# Fitting an antibody Fv to a YopX domain protein

A tyrosine stands on a helix near the C-terminal end of our target, a YopX protein domain-containing protein from Nitunavirus. The site around it takes in a strand-borne histidine, a patch of leucines and a loop carrying aspartates. Every structure and binding outcome here is a prediction, with no experimental measurement behind it.

Target sequence: MIPIRVWDQQNHMMHYLSDDPVALTVTISDDSWFLGHGHYGLVTDYNSGALMLGTDQFDTGDRELTKGDRIYANDIVLQEEQAPGNPTGILKIVGIVKMLDGAWVIDTGSEAVPLFSETATNTILGDVFTTPYLTEALGCERQQKYS

Starting antibody Fv: VH: QVQLVQSGAEVKKPGSSVKVSCKASGYNFKKHPLHWVRQAPGQGLEWIGYILPTVDLIEYNQKFKDKATITADESTNTAYMELSSLRSEDTAVYYCARIGEEDNYWGQGTLVTVSS VL: DIQMTQSPSTLSASVGDRVTITCSASSSLYNVHWYQQKPGKAPKLLIYTTNKLASGVPARFSGSGSGTEFTLTISSLQPDDFATYYCHQEYGSPFTFGQGTKVEVK

This is the structural model for those sequences.
């Protein structure tokens, strides 16, 4: 199953298809999409929302025995890594999850680093839609990369 | 079960300082912002600031920037707020809270009384 | 700073009344949150994201609004509903509360 969530701008609400896979459907055509609810009809569409793919990466859970949440496009993520050349230090990178050149990356505003790393952990801090104040507060503004 | 347990009431003289603690349990303390909110007697709620421990992010309401100092100790899952140069108008109940979209937990409140 | 102004400041009502509290913001917001507070207690989340009931909140509570105008409604006031209500915004720092609306026995 392809993990999908949809931002509904009109209702200011995030919809996770994994939470209600029986009632929520996404229809995709060449240049459009819409989110429907089986009995209630149109929820939102490509004009009034944002469709986001989930990654194959998960954050750290809230409890020891709890699996964390799936990381999606436009999540704000902290990546932490034990620095090999600094045994007391933790390397910390904060940014927005994006698909760039076919790979999931954390875009810090000035650089992009791979979301997947065998030696690092990821923590979801929020997302650009439900916690927009964090992008400014953490200094992770959008930046285009040129090829 | 998420719990926020605050330190006990304090009576302080003008010009002194006080440090209020908030011990968190039942969730990953460093992953979520922890807020401080005050309520003067008979008054409404005022947001003081928050700390997001894992990135050492602290934001203050400008009104309290020179009054309050927010810190955290991740090893004990405890947040602190220190109020300096106390005045009688600093008399209030001070709350810590984990404020999320649908997850919302408050400490019991700490009464700080400043009297000469 | 985004100013949140509630109306009325105090409301006298009887059990069974329909109660409406409004919250006006100085700038356009996506959402507000509503809190209930009883004397000597911490605030309790009532409505989040403008119109969603928090866990355990009775269906007589509802929220609506957009832009600069938001409303909390109690369809049939119950004895447990005599309290002070606050709207709150988390769109922009500083996160501000309305001044409160006290709902008291008529």
């Amino acid at each position: 199953m392809i993990p999908i969530r949809v931002w509904d701008q009109q209702n200011h609400m995030m919809h996770y298809l994994s939470d209600d896979p029986v009632a929520l459907t996404v229809t995709i055509s060449d240049d459009s999409w819409f989110l429907g609810h089986g009995h209630y009809g149109l929820v939102t569409d490509y004009n009034s929302g944002a469709l986001m793919l989930g990654t194959d990466q998960f954050d750290t859970g809230d409890r020891e025995l709890t699996k964390g949440d799936r990381i999606y496009a436009n999540d704000i993520v902290l990546q932490e890594e034990q620095a090999p050349g600094n045994p007391t230090g933790i390397l910390k990178i904060v940014g927005i999850v994006k698909m760039l050149d076919g790979a999931w990356v954390i875009d810090t505003g000035s650089e992009a680093v791979p979301l997947f790393s065998e030696t690092a952990t990821n923590t979801i801090l929020g997302d650009v839609f439900t916690t927009p104040y964090l992008t400014e507060a953490l200094g992770c503004e959008r930046q285009q990369k040129y090829s | 079960q998420v719990q926020l347990v605050q330190s006990g009431a304090e009576v302080k003289k003008p010009g002194s300082s006080v440090k209020v603690s908030c011990k968190a349990s039942g969730y990953n303390f460093k992953k979520h912002p922890l807020h401080w909110v005050r309520q003067a007697p008979g008054q409404g709620l005022e947001w003081i600031g928050y700390i997001l421990p894992t990135v050492d992010l602290i934001e203050y309401n400008q009104k309290f920037k020179d009054k309050a100092t927010i810190t955290a100790d991740e090893s004990t899952n405890t947040a602190y707020m220190e109020l300096s140069s106390l005045r009688s108008e600093d008399t209030a109940v001070y709350y810590c809270a984990r404020i999320g979209e649908e997850d919302n937990y408050w400490g019991q409140g700490t009464l700080v009384t400043v009297s000469s | 700073d985004i100013q949140m102004t509630q109306s009325p400041s105090t409301l006298s009502a009887s059990v069974g009344d329909r109660v409406t509290i409004t919250c006006s913001a100085s700038s356009s917001l996506y959402n507000v949150h509503w809190y209930q507070q009883k004397p000597g207690k911490a605030p309790k989340l009532l409505i989040y994201t403008t119109n969603k009931l928090a866990s355990g909140v009775p269906a007589r509570f509802s929220g609506s609004g957009s832009g600069t105008e938001f409303t909390l409604t109690i369809s049939s006031l119950q004895p447990d509903d005599f309290a002070t209500y606050y709207c709150h915004q988390e769109y922009g720092s500083p996160f501000t509360f309305g001044q409160g609306t006290k709902v008291e026995v008529k």

Numbering runs sequentially along each chain, without an antibody numbering scheme. Each mutant is built on the incumbent, the best design so far, and judged against it.

## 1. Heavy-chain position 59

We try E to F at heavy-chain position 59, and predicted binding drops sharply. The glutamate, in CDR-H2, only grazes target A137. With phenylalanine the complex has no dependable pose, so there are no new contacts to read. A rigid, greasy ring may be a poor substitute for a flexible acid at the rim of the site. E59 stays.

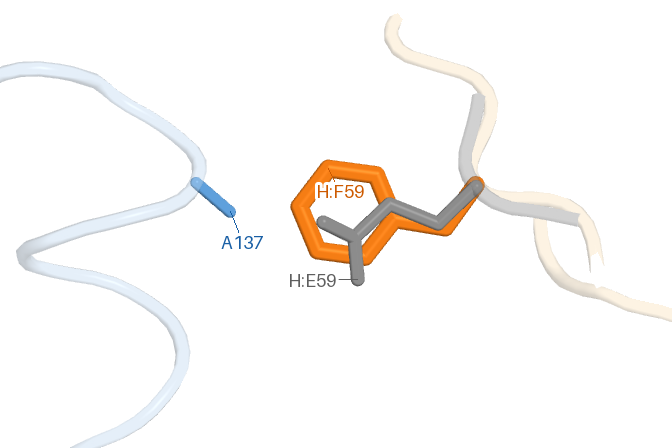
Heavy-chain E to F at position 59, laid onto the earlier pose near target A137, with the old side chain gray, the new one orange and target residues blue. Throughout, dashed lines are the polar contacts of just the one model drawn; the text follows the consensus of the predictions, so the two can differ.

## 2. Heavy-chain position 30

For K to R at heavy-chain position 30, the predicted call is better. Both side chains reach from CDR-H1 to form a salt bridge with target E80, though arginine also brings its charge close to target K92. Its broad guanidinium may suit the carboxylate well enough to offset that repulsion. Elsewhere, light-chain N31 gains a hydrogen bond to the backbone of target H12. This mutant becomes the incumbent.

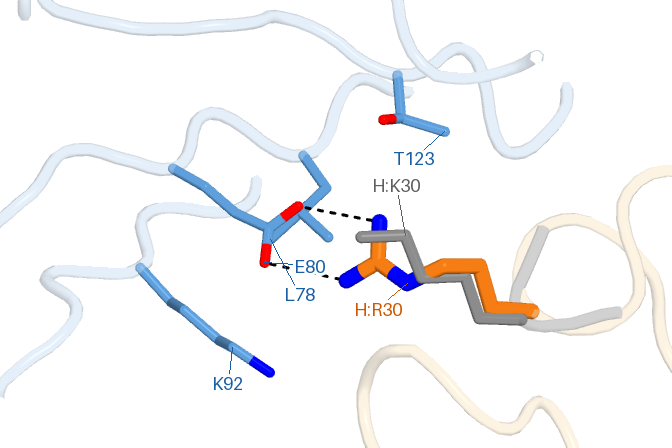
Heavy-chain K to R at position 30, with target L78, E80, K92 and T123.

## 3. Heavy-chain 57 and light-chain 95

With L to F at heavy-chain position 57 and F to W at light-chain position 95, the binder is predicted to hold the target far less firmly. In the incumbent, heavy-chain L57 lies against target A137 and L138, and light-chain F95 against target Y133. The mutant finds no reliable placement. Both swaps add bulk against the same helix, so crowding is plausible, but we cannot assign it to either. Neither is kept.

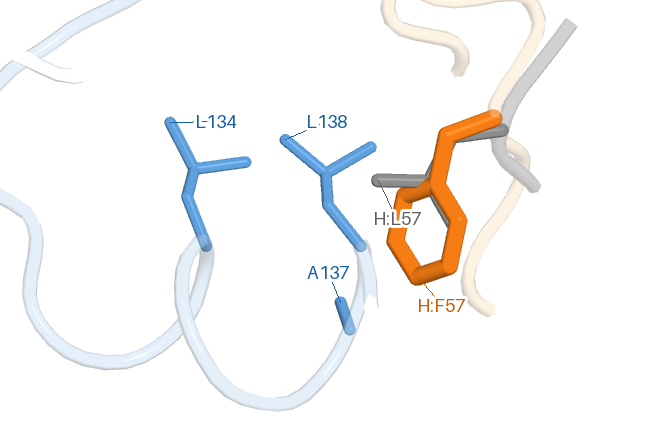
Heavy-chain L to F at position 57, superposed on the earlier pose, with target L134, A137 and L138.

## 4. Light-chain position 30

The mutant with Y to S at light-chain position 30 is predicted to bind more avidly than the incumbent. The CDR-L1 tyrosine rests against target H12, which serine merely brushes. Yet heavy-chain E101 now hydrogen-bonds to H12, light-chain T49 closes against it, and light-chain K52 bonds to the backbone of target N11. Light-chain N31 gives up its bond to the H12 backbone. I infer that removing the ring lets the surrounding loops settle around the histidine. The serine is carried forward.

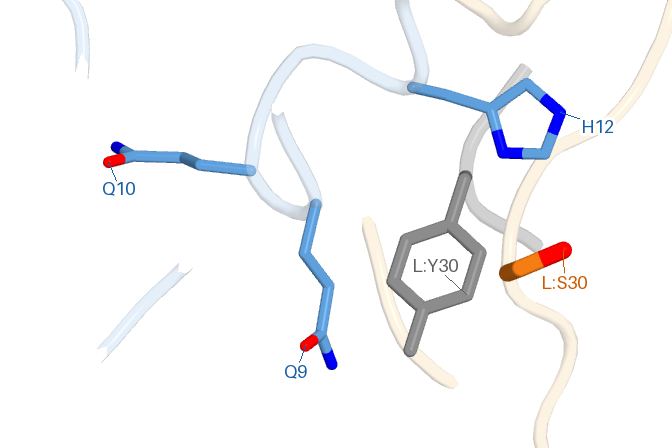
Light-chain Y to S at position 30, with target Q9, Q10 and H12.

## 5. Light-chain position 95

Were the binder to take F to H at light-chain position 95, we would expect a large loss of binding. The CDR-L3 phenylalanine leans on target Y133, whereas histidine makes no lasting contact. The bond from heavy-chain E101 to target H12 also goes. A smaller, more polar ring apparently cannot supply the hydrophobic face that Y133 needs, so F95 remains.

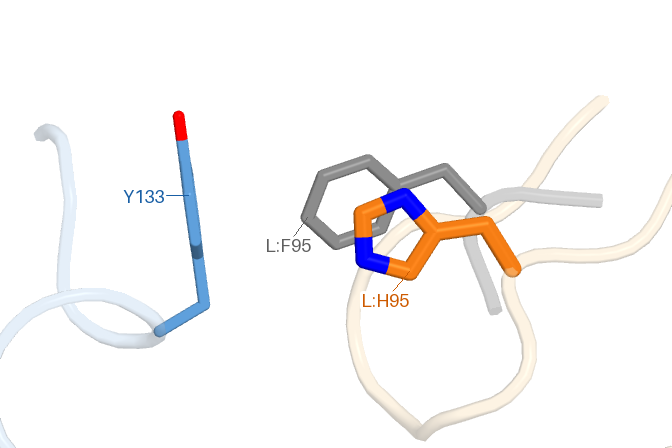
Light-chain F to H at position 95, with target Y133.

## 6. Heavy-chain 31, 50 and 57, light-chain 95

We try heavy-chain K to R at position 31, Y to E at 50 and L to T at 57, with light-chain F to Y at 95; modelled binding falls steeply. Heavy-chain K31 ordinarily pairs with target D59 and touches T123, while the other residues cover target Y133, A137 and L138. No trustworthy pose emerges. Making the cover over that helix more polar is a reasonable suspect, though no swap is isolated. The set is dropped.

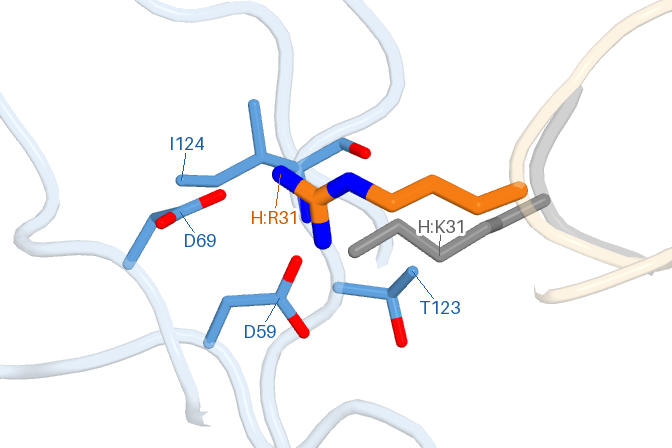
Heavy-chain K to R at position 31, placed on the earlier pose, with target D59, D69, T123 and I124.

## 7. Heavy-chain 31 and 54

For heavy-chain K to R at position 31 and T to I at 54, the computed call is better. Arginine preserves the salt bridge to target D59 and the contact with T123. Isoleucine, in CDR-H2, keeps threonine's contact with target L78 and its backbone hydrogen bond to K92, and also reaches T123. Extra hydrocarbon should suit this strand surface, although the swaps share the credit. Both are kept, so R31 is evidently tolerable in this company.

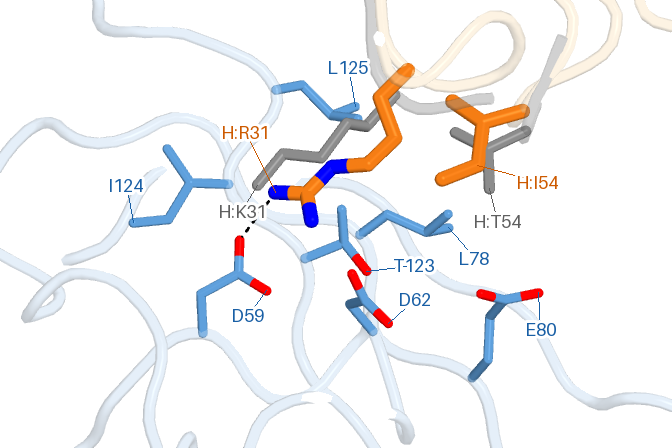
Heavy-chain K to R at position 31 and T to I at 54, with target D59, L78 and T123 among the surrounding residues.

## 8. Heavy-chain 31 and 50

With heavy-chain R to Q at position 31 and Y to F at 50, the modelled grip is much weaker. Glutamine loses the salt bridge to target D59 and engages D62 and R63 instead. Phenylalanine still meets target Y133. Heavy-chain E101 trades target H12 for a salt bridge with R63, and heavy-chain I54 leaves T123. This looks like a shifted pose, perhaps because the charged anchor is gone, but the missing tyrosine hydroxyl could also matter. The incumbent stands.

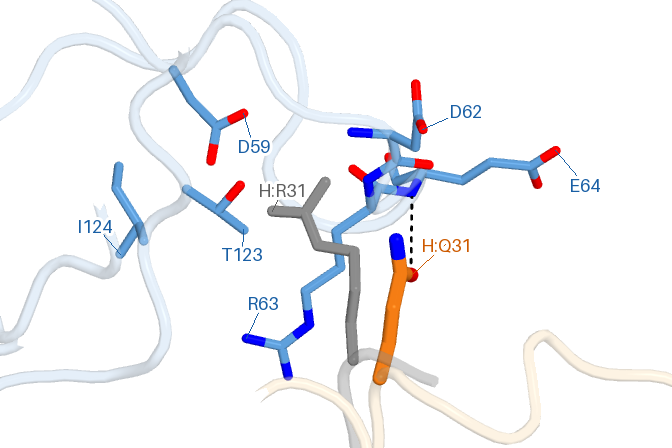
Heavy-chain R to Q at position 31, with target D59, D62, R63 and T123 among the residues drawn.

## 9. Heavy-chain 57 and 101

The mutant with heavy-chain L to I at position 57 and E to D at 101 is expected to bind less avidly than the incumbent. Isoleucine retains target L138 but loses A137. In CDR-H3, aspartate lacks the glutamate's hydrogen bond to target H12, probably because it is a methylene shorter. Either loss could be responsible, and both swaps are discarded.

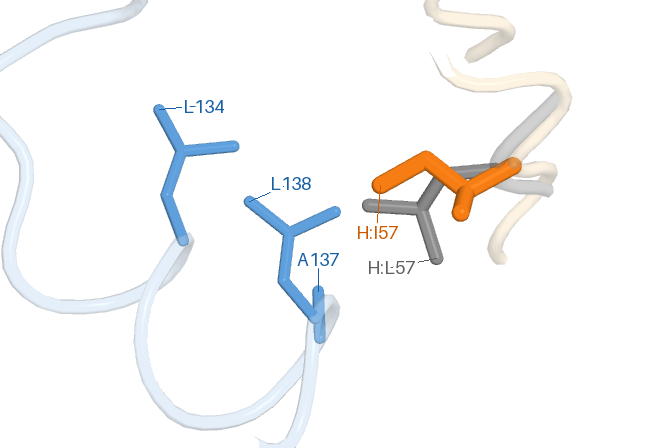
Heavy-chain L to I at position 57, with target L134, A137 and L138.

## 10. Heavy-chain 50 and light-chain 95

Were we to adopt Y to L at heavy-chain position 50 and F to M at light-chain position 95, the predicted result would be a severe loss of binding. Both original rings press against target Y133, and neither replacement stays in touch with the target. Heavy-chain E101 again releases target H12. Hydrophobicity alone seems insufficient here, which suggests that flat aromatic shape matters. Both rings stay.

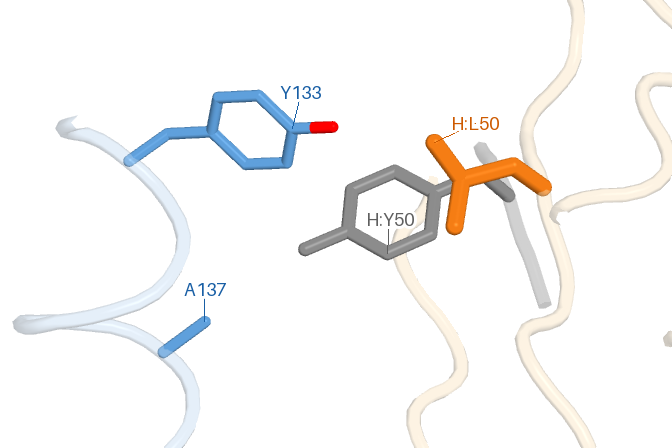
Heavy-chain Y to L at position 50, with target Y133 and A137.

## 11. Heavy-chain 55, light-chain 31, 90 and 93

We try heavy-chain V to I at position 55, with light-chain N to S at 31, E to Q at 90 and S to T at 93; predicted binding rises. Isoleucine keeps target L78 and exchanges L138 for L125, while heavy-chain L57 also lets go of L138. Light-chain S31 still touches target H12, without asparagine's hydrogen bond.

In CDR-L3, positions 90 and 93 go from no regular contact to skimming target Y133, with T93 also near target E136. Light-chain Y91 now hydrogen-bonds to target H12 and lies against both it and P132. Recruiting that ring may explain the gain, but no single swap can claim it. All are carried forward.

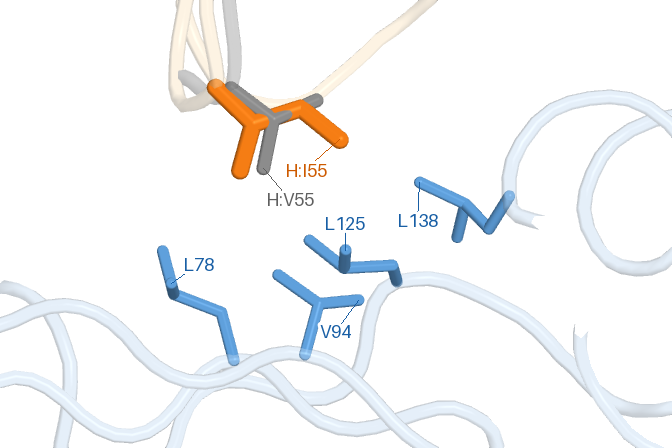
Heavy-chain V to I at position 55, with target L78, V94, L125 and L138.

## 12. Light-chain position 32

For V to I at light-chain position 32, the predicted call is no real difference. Neither version of this CDR-L1 residue engages the target. A hydrogen bond appears between light-chain T93 and target E136, without evident benefit. We keep the valine.

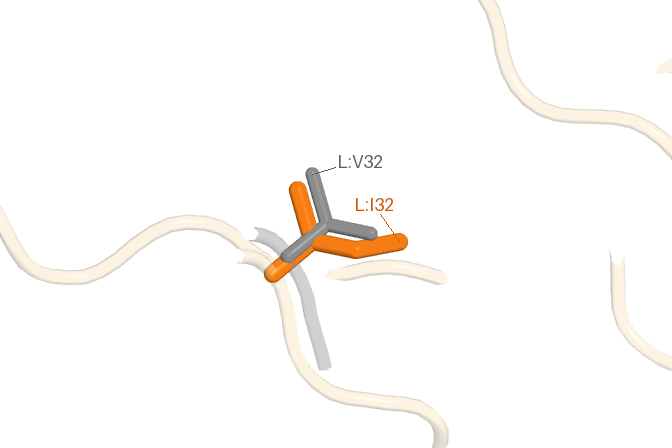
Light-chain V to I at position 32, with no target residue near enough to draw.

## 13. Light-chain position 95

With F to T at light-chain position 95, the binder is expected to hold the target less firmly. Threonine loses the contact with target Y133, and light-chain Y91 comes away from target H12 and P132. The phenylalanine may therefore help seat CDR-L3 as a whole. It is retained.

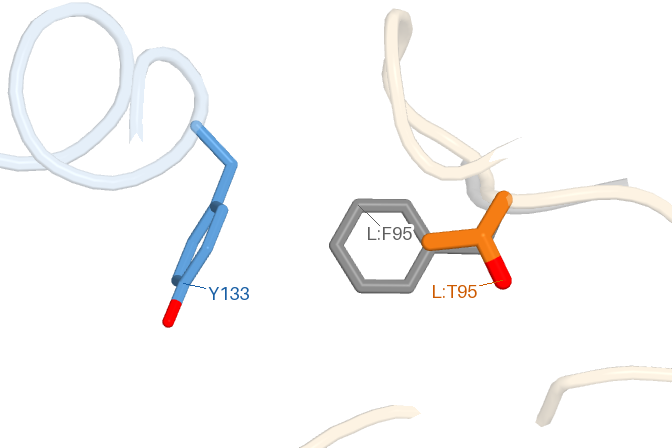
Light-chain F to T at position 95, with target Y133.

## 14. Heavy-chain 28 and 55, light-chain 49 and 93

The mutant combining heavy-chain N to Y at position 28 and I to Y at 55 with light-chain T to Y at 49 and T to K at 93 is predicted to bind far less avidly. Heavy-chain Y28 touches target D62 but loses asparagine's hydrogen bond, and heavy-chain Y55 keeps L78 while trading L125 for V94 and L138. Light-chain Y49 stays against target H12 and adds a bond to the T130 backbone, while light-chain K93 disengages.

Meanwhile, target H12 loses its hydrogen bonds to heavy-chain E101 and light-chain S30, and its contact with light-chain S31. The added bulk may pry this cluster apart, though the culprit is unresolved. Nothing is kept.

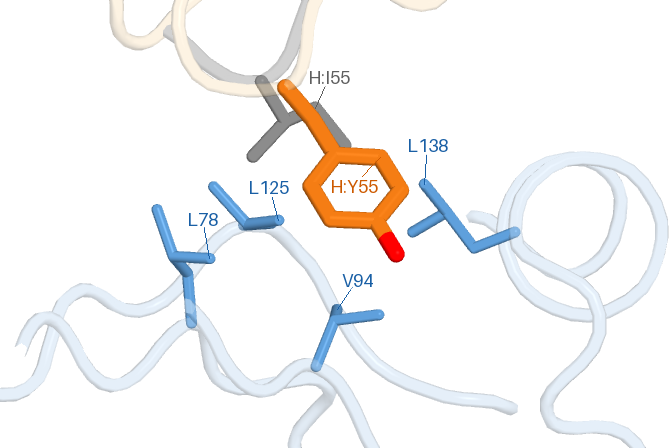
Heavy-chain I to Y at position 55, with target L78, V94, L125 and L138.

## 15. Heavy-chain position 104

Were the binder to take N to Q at heavy-chain position 104, we would expect essentially unchanged binding. Neither amide holds a contact with the target from this CDR-H3 position. Heavy-chain R31 picks up a contact with target D62, to no apparent effect. The asparagine stays.

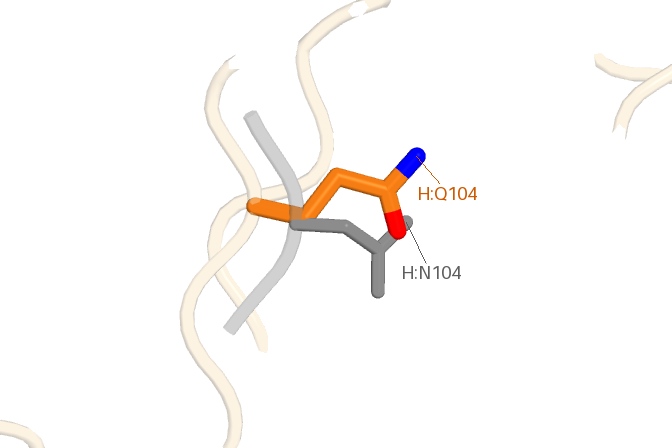
Heavy-chain N to Q at position 104, with no target residue within drawing distance.

## What this target wants

The best design overall is mutant 11, which has a confidently modelled interface and is predicted to bind far better than the start. It carries heavy-chain R30, R31, I54 and I55, and light-chain S30, S31, Q90 and T93.

Final design: VH: QVQLVQSGAEVKKPGSSVKVSCKASGYNFRRHPLHWVRQAPGQGLEWIGYILPIIDLIEYNQKFKDKATITADESTNTAYMELSSLRSEDTAVYYCARIGEEDNYWGQGTLVTVSS VL: DIQMTQSPSTLSASVGDRVTITCSASSSLSSVHWYQQKPGKAPKLLIYTTNKLASGVPARFSGSGSGTEFTLTISSLQPDDFATYYCHQQYGTPFTFGQGTKVEVK

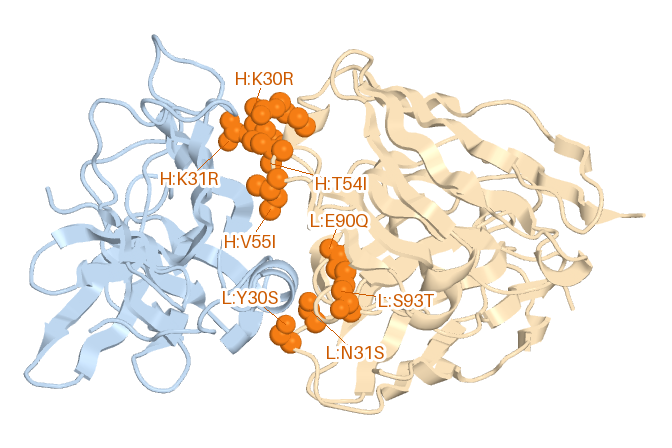
The final complex, with the target pale blue, the binder pale orange and side chains that differ from the start as orange spheres.

The predictions favor aromatic rings against target Y133, namely heavy-chain Y50 and especially light-chain F95. Around target H12 they favor small serines at light-chain 30 and 31, with light-chain T49 and Y91 alongside and the long acid of heavy-chain E101 in reach.

On the heavy chain, branched aliphatic residues at 54 and 55 suit target L78, T123 and L125, while L57 and E59 meet A137. The acidic loop is served by a positive charge at 31 for target D59 and by N28 for D62. Arginine is preferred at 30, although its salt bridge to target E80 is not among the final contacts.

The predictions argue against replacing light-chain F95, placing a ring at heavy-chain 59, or crowding target H12. Neutralizing heavy-chain 31 and shortening heavy-chain 101 also look risky, though each is tested only alongside another swap. Conservative swaps away from the interface bring no predicted gain.